# A minibinder on the helical face of a tetratricopeptide repeat protein

The surface that concerned us lay near the amino terminus of a tetratricopeptide repeat protein from Burkholderiaceae. Its helices presented a patch of leucines, an isoleucine and tyrosines, bordered by charged side chains, and a 94-residue minibinder covered it, mainly with its fourth helix.

The target sequence: MQDDTLELLISIGHYARVHRRFDEAHYLFDRLALLYPQRAFPYLGQGLVELDRANYRGASLLFGRALDVAPDSALARAWLGVCQIFEGHYALGARTLMAVTDGDEPGAISMAAAFLNLPECAPYTRAARAVPAAASISTIERLTNLGGH

The starting binder: MTKEERQAKMRKARAQIAEIQEQLGPAANDADALARLPKEKRERIIEGINLLIDDINEFMAEIRAAGLTEESSEDILTLEAIIIYLERIRDILQ

Computed backbone of the complex, before any changes:
């Protein structure tokens, strides 16, 4: 499949997800996982569908699959940490987010930093000291939307 | 159907999506903006979407009738994704 066609399919999958058409989003990402079983992006897509459905356990498993095929995926690691926070596992989530490093996926470090600034994460960060700044809600919204829309 | 004919129809479908996106302008990526387009413009775009969905469904039926479904599985997936996108836009415009 050509790169511009693949980008289109990924974009439409996320468009369906953002508009809460979860069956359609699942259909597209499931088919992409059959075509590209050793790439992270299909499992990232499936995981985000489950995250939007508030199935945080299912989302964590799918982001874990993304890390199995792409251990260096900063974005998969960041979303896994976010899921752990949404499950209320702040110690585990903070540890996961602090392990996010620079990668070829922009925004992962910024997302990790935003969630690490939540007051609930303060006891588990590098320094439990000054009151952490609240995570930017608009940053979180942009990162969960289709292609930054 | 020949490979050249299939490829030409795939290019046409992609060009028609780009044309619809151009007609939508800045609203293409903003559901609130789409819903606020003037009624006459929304109706014209919906009519164009309906015709394109019909053409794409007919094209996929031709692929299946020719026994080319497995060979064209990536093209079928692309056309199905395009229909999903068009249906979502149409729902917002209605």
């Amino acid at each position: 499949m050509q790169d511009d066609t693949l980008e289109l399919l990924i974009s439409i999958g996320h468009y369906a997800r953002v508009h809460r058409r979860f069956d359609e989003a699942h259909y597209l990402f499931d088919r992409l996982a059959l075509l590209y079983p050793q790439r992270a992006f299909p499992y990232l897509g499936q995981g985000l569908v489950e995250l939007d459905r508030a199935n945080y356990r299912g989302a964590s498993l799918l982001f874990g699959r993304a890390l199995d095929v792409a251990p260096d995926s900063a974005l998969a690691r960041a979303w896994l940490g976010v899921c752990q926070i949404f499950e209320g596992h702040y110690a585990l989530g903070a540890r996961t987010l602090m392990a996010v490093t620079d990668g070829d996926e922009p925004g992962a470090i910024s997302m990790a930093a935003a969630f690490l600034n939540l007051p609930e994460c303060a006891p588990y960060t590098r320094a439990a000291r000054a009151v952490p700044a609240a995570a930017s809600i608009s940053t979180i919204e942009r990162l969960t939307n289709l292609g930054g829309h | 159907m020949t490979k050249e004919e299939r490829q030409a129809k795939m290019r046409k479908a992609r060009a028609q999506i780009a044309e619809i996106q151009e007609q939508l302008g800045p609203a293409a990526n903003d559901a609130d903006a789409l819903a606020r387009l003037p009624k006459e413009k929304r109706e014209r775009i919906i009519e164009g979407i309906n015709l394109l969905i019909d053409d794409i469904n007919e094209f996929m039926a031709e692929i299946r009738a020719a026994g080319l479904t497995e060979e064209s599985s990536e093209d079928i997936l692309t056309l199905e994704a395009i229909i999903i996108y068009l249906e979502r836009i149409r729902d917002i415009l209605q």

All structures and outcomes here were computed from a structural model and remain unverified by experiment. At each step we compared a variant with the reference, meaning the best design up to that point.

## The fourth helix and the neighboring first helix

We began with binder Glu74 to Gln, and its predicted binding was judged far worse than that of the starting design. The glutamate, in the fourth helix, had hydrogen-bonded to the backbone of target Met1 and rested against Met1 and Leu35. The variant could not be placed reliably, so we could only infer that the carboxylate mattered in this setting.

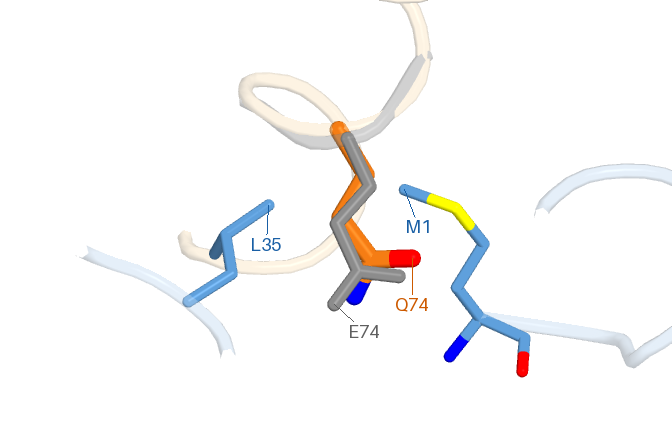
Binder Glu74 to Gln, laid onto the earlier pose near target Met1 and Leu35, with the old side chain gray, the new one orange and target residues blue. Only one of the repeated predictions is pictured each time, with dashes for its possible hydrogen bonds; the text follows the consensus of the predictions, so the two can differ.

Our calculations indicated that binder Leu77 to Phe with Ala81 to Met favored complex formation. Leu77 had touched target Leu9 and Arg31, and the larger ring also reached Tyr27 and Leu28. Binder residue 81 kept target Leu28 and exchanged Ile12 for Leu9 and Tyr27. Broader nonpolar packing may have outweighed the hydrogen bonds lost by binder Glu74 and Glu80, though neither mutation could be credited alone. Both entered the reference.

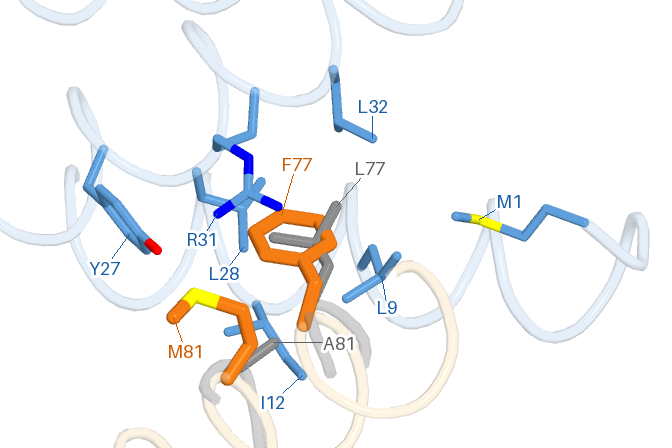
Binder Leu77 to Phe and Ala81 to Met, with target Leu9, Ile12, Tyr27, Leu28 and Arg31.

We next examined Arg14 to Phe, in the binder's first helix, and the result was a large predicted loss. The arginine had only grazed target Asp4 and Leu8, yet the variant had no dependable bound arrangement. Such light contacts did not explain so large an effect.

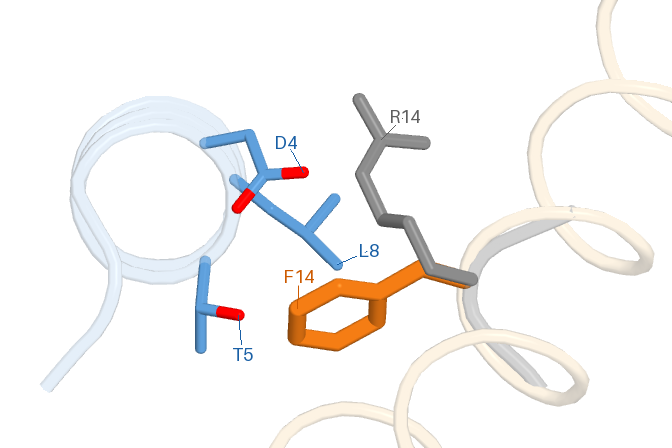
Binder Arg14 to Phe, laid onto the earlier pose beside target Asp4, Thr5 and Leu8.

With Phe77 to Asn and Tyr85 to Phe, the binder was expected to bind far less tightly. Phe77 had sat among target Leu9, Tyr27, Leu28 and Arg31, while binder Tyr85 had covered target Ile12 and Tyr15. No convincing complex emerged. A small polar amide plausibly suited the leucines poorly, but the missing tyrosine hydroxyl could also have contributed.

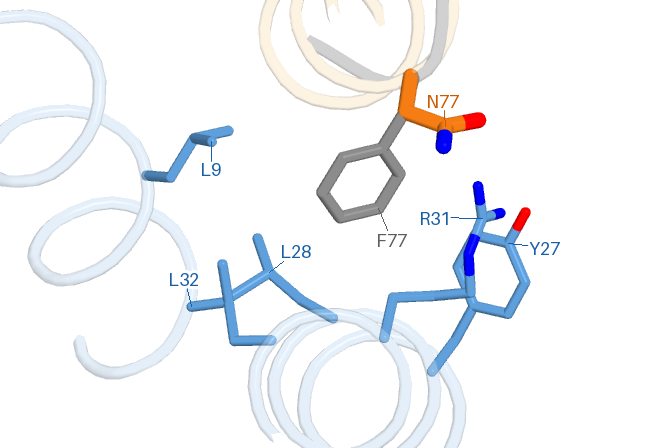
Binder Phe77 to Asn, laid onto the earlier pose among target Leu9, Tyr27, Leu28 and Arg31.

Modelling placed binder Ile17 to Met with Phe77 to Asp far below the reference. Ile17, in the first helix, had leaned on target Leu8, and again the variant's placement was uncertain. Burying a charge where the ring had been was a likely cost, even with target Arg31 nearby, although the methionine's share was unknown.

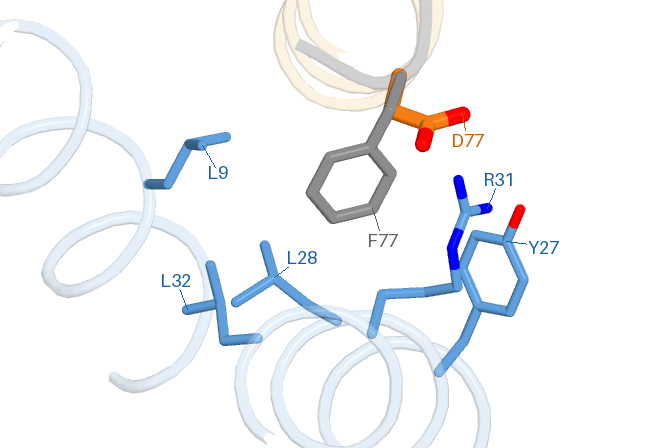
Binder Phe77 to Asp, laid onto the earlier pose among target Leu9, Tyr27, Leu28 and Arg31.

## The surface around target Tyr15 and Leu8

Binder Arg88 to Ile appeared to improve predicted binding greatly. Toward the end of the fourth helix, the arginine had formed a salt bridge with target Glu24 but pressed against the like-charged Arg21. Isoleucine nestled against target Tyr15, Ala16, His19 and Arg21. Binder Asp91 gained a salt bridge to target Arg21, and binder Met81 and Ile92 reached target Ile12 and His19, respectively. Relief of repulsion and added packing probably both helped, and this variant became the reference.

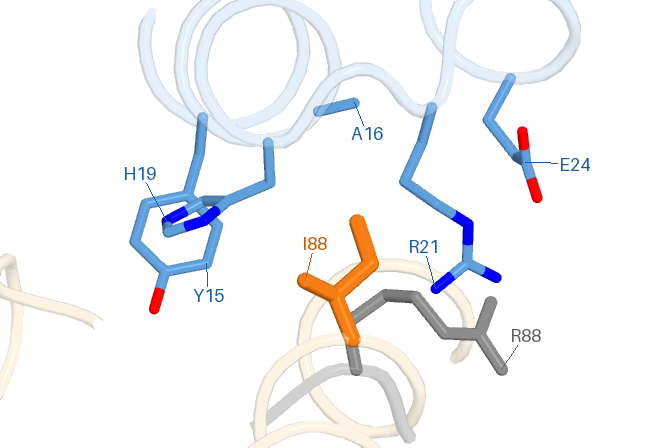
Binder Arg88 to Ile, with target Tyr15, Ala16, His19, Arg21 and Glu24.

When binder Arg14 to Trp was compared with that reference, its computed binding was judged worse. Here the arginine had made a salt bridge with target Asp4 and touched Leu8. Tryptophan lay against target Thr5 and Leu8 but offered no charge. Together with the phenylalanine result, this suggested that this edge preferred a polar, positive partner to an aromatic one.

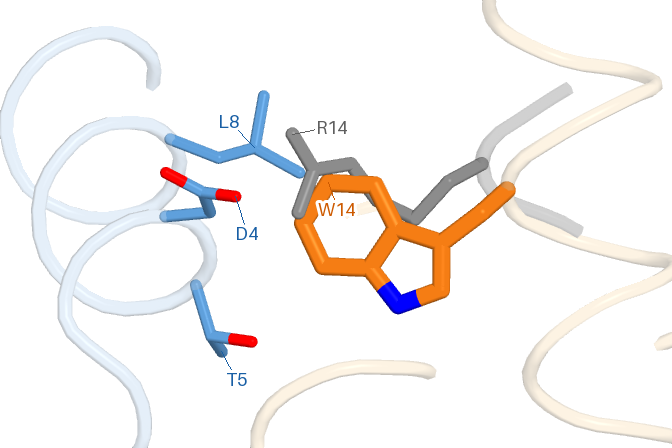
Binder Arg14 to Trp, with target Asp4, Thr5 and Leu8.

The calculations indicated that binder Tyr85 to Ile with Ile89 to Val disfavored complex formation. Both smaller residues still met target Tyr15, and the new isoleucine kept target Ile12. Elsewhere, however, binder Phe77 lost target Tyr27 and Leu28, and binder Ile88 lost target His19. Trimming these side chains may have changed how the whole helix sat.

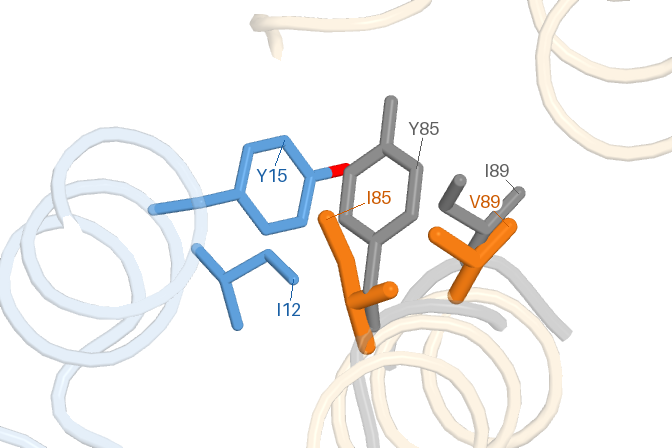
Binder Tyr85 to Ile and Ile89 to Val, with target Ile12 and Tyr15.

For binder Ile82 to Trp with Ile88 to Tyr, the predicted result was a large loss relative to the reference. Ile82 had contacted target Leu8, and binder Ile88 had filled the site by target Tyr15 and His19. The model found no trustworthy fit for the variant. Either bulky ring might have crowded a place that accommodated isoleucine.

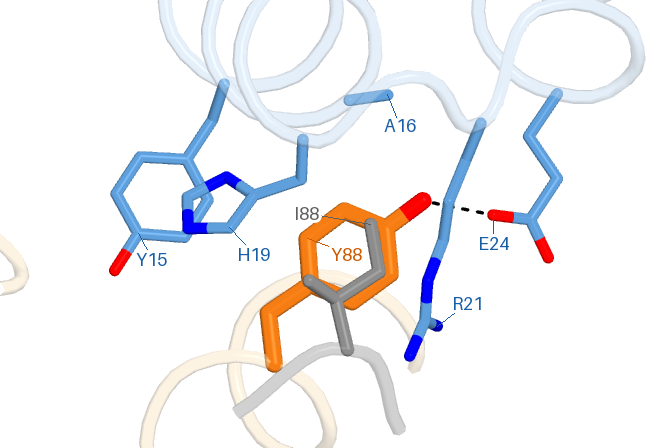
Binder Ile88 to Tyr, with target Tyr15, Ala16, His19 and Arg21.

With Ile82 to Asn and Asp91 to Glu, the binder was expected to hold on much more weakly. The longer acid preserved the salt bridge to target Arg21, whereas the asparagine only brushed target Leu8 and Ile12. Lost hydrophobic packing on Leu8 seemed the likelier cause, though this step did not isolate it.

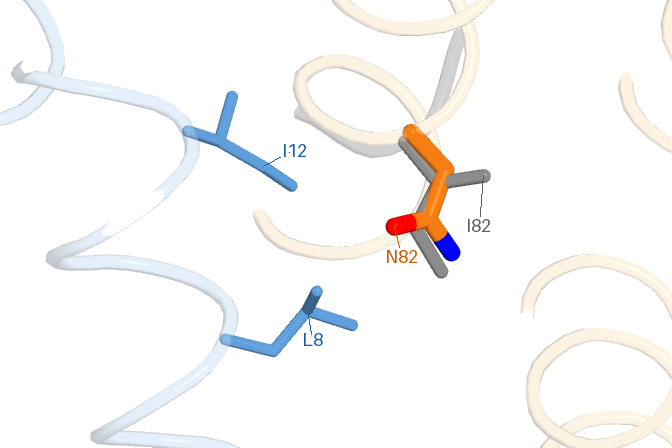
Binder Ile82 to Asn, with target Leu8 and Ile12.

## The leucine patch and the edges of the interface

The computed ranking put binder Glu74 to Gln with Met81 to Ala above the reference. Gln74 only skimmed target Met1 and Leu35, where glutamate had rested on Met1. Alanine kept target Ile12 and gave up Leu9, Tyr27 and Leu28. Meanwhile binder Phe77 gained target Leu32 and Leu35, and binder Glu80 formed a salt bridge with target Arg31, so removing bulk may have let the helix settle differently.

The same glutamine had fared very badly in the first step, but the glutamate's hydrogen bond had since disappeared, perhaps making it easier to replace. Both mutations were carried forward, their separate effects unresolved.

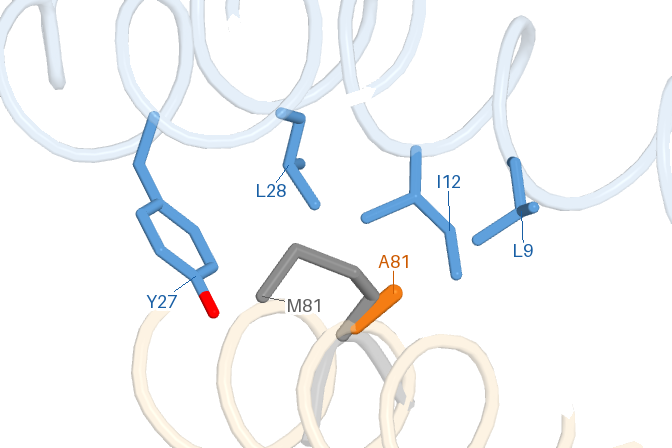
Binder Met81 to Ala, with target Leu9, Ile12, Tyr27 and Leu28.

Binder Phe77 to Leu appeared to have little effect on predicted binding. Leucine retained target Leu9 and Arg31 but lost Tyr27, Leu28, Leu32 and Leu35. Binder Gln74, Thr78 and Glu80 picked up packing, possibly in compensation, while Ile82, Ile84 and Ile92 lost some. The ring's wider reach thus brought no clear advantage here, though the reference kept Phe77.

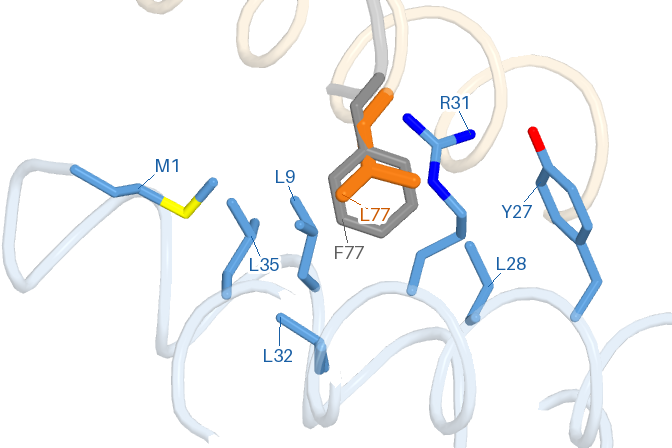
Binder Phe77 to Leu, with target Leu9, Tyr27, Leu28, Arg31, Leu32 and Leu35.

Ala28 to Val, in a binder loop, was weighed against the reference, and its modelled binding was judged about equivalent. Both residues hydrogen-bonded to target Tyr15 through their own backbone, which probably explained why the side chain mattered little. Alanine stayed.

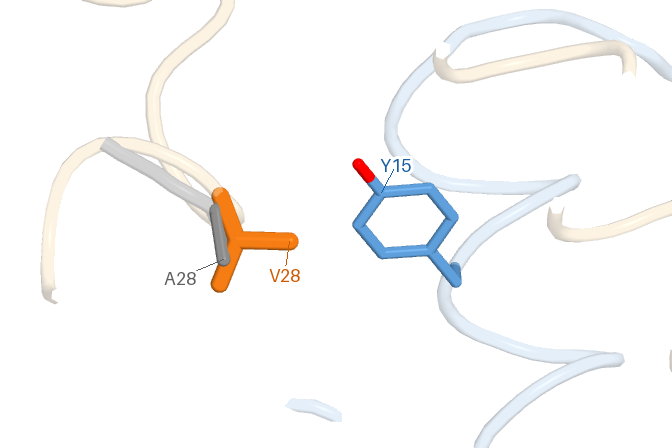
Binder Ala28 to Val, with target Tyr15.

Our calculations indicated that binder Thr78 to Gln was roughly neutral toward complex formation. The longer side chain maintained the contact with target Thr5 and extended to Leu8, with no evident benefit. The reference retained threonine.

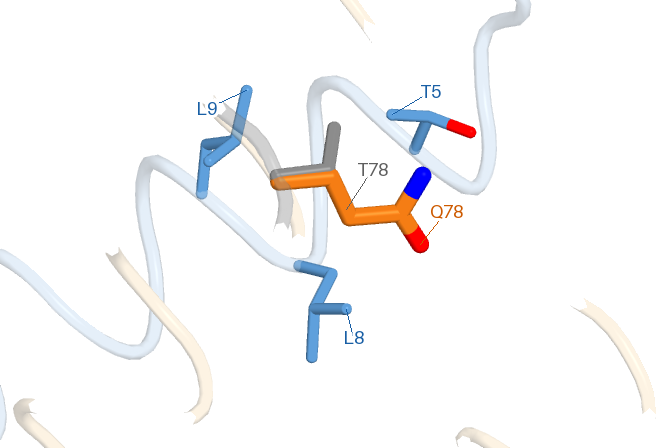
Binder Thr78 to Gln, with target Thr5, Leu8 and Leu9.

For binder Phe77 to Tyr, the prediction was approximate parity with the reference. Tyrosine kept the ring's packing partners and added a hydrogen bond to the backbone of target Leu28, while binder Glu80 lost its salt bridge to target Arg31. The changes may have cancelled, and phenylalanine remained.

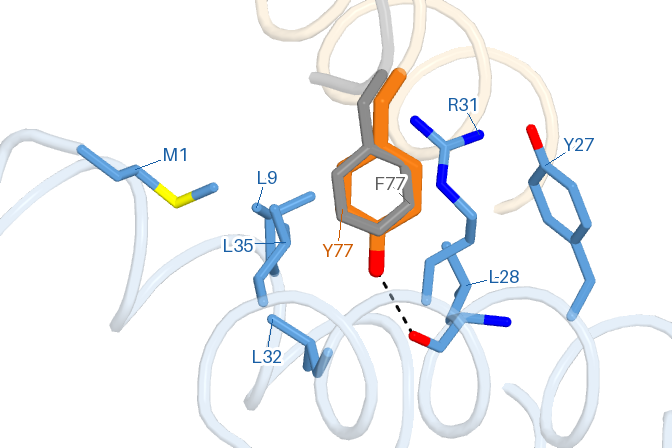
Binder Phe77 to Tyr, with target Leu9, Tyr27, Leu28, Arg31, Leu32 and Leu35.

## The interface as a whole

The best design of the series differed from the start by Glu74 to Gln, Leu77 to Phe and Arg88 to Ile. It was predicted to bind far better than the start, with a confidently modelled interface.

Its sequence: MTKEERQAKMRKARAQIAEIQEQLGPAANDADALARLPKEKRERIIEGINLLIDDINEFMAEIRAAGLTEESSQDIFTLEAIIIYLEIIRDILQ

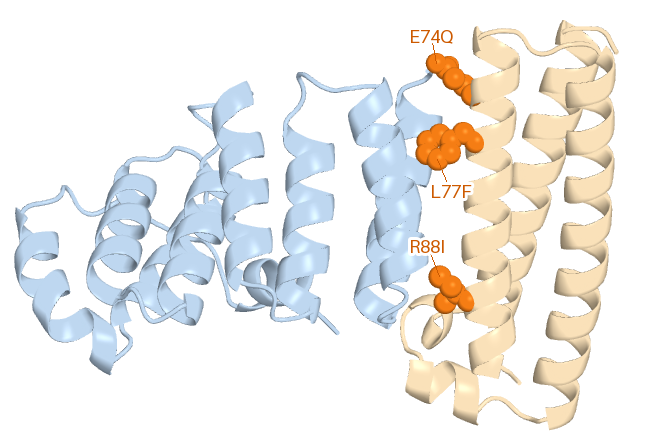
The whole final complex, with the target pale blue, the binder pale orange and the side chains that differ from the start as orange spheres.

So what did this target want? The predictions favored a hydrophobic face along the binder's fourth helix. The clearest case was isoleucine at position 88, facing target Tyr15 and His19. Binder position 77 accepted Phe, Leu or Tyr against the target's leucines, and alanine sufficed at 81. Binder Ile82, Tyr85 and Ile89 seemed worth keeping, although that evidence came from paired mutations.

Around this face, the predictions favored binder Arg14 near target Asp4 and Thr5, and the best design paired binder Glu80 and Asp91 with target Arg31 and Arg21. Binder positions 28 and 78 tolerated the changes tried, while glutamine at 74 depended on its surroundings. The predictions argued against arginine at 88 and aromatic rings at 14. Less certainly, they also argued against small polar residues at 77 or 82, and against bulky rings at 82 and 88 together.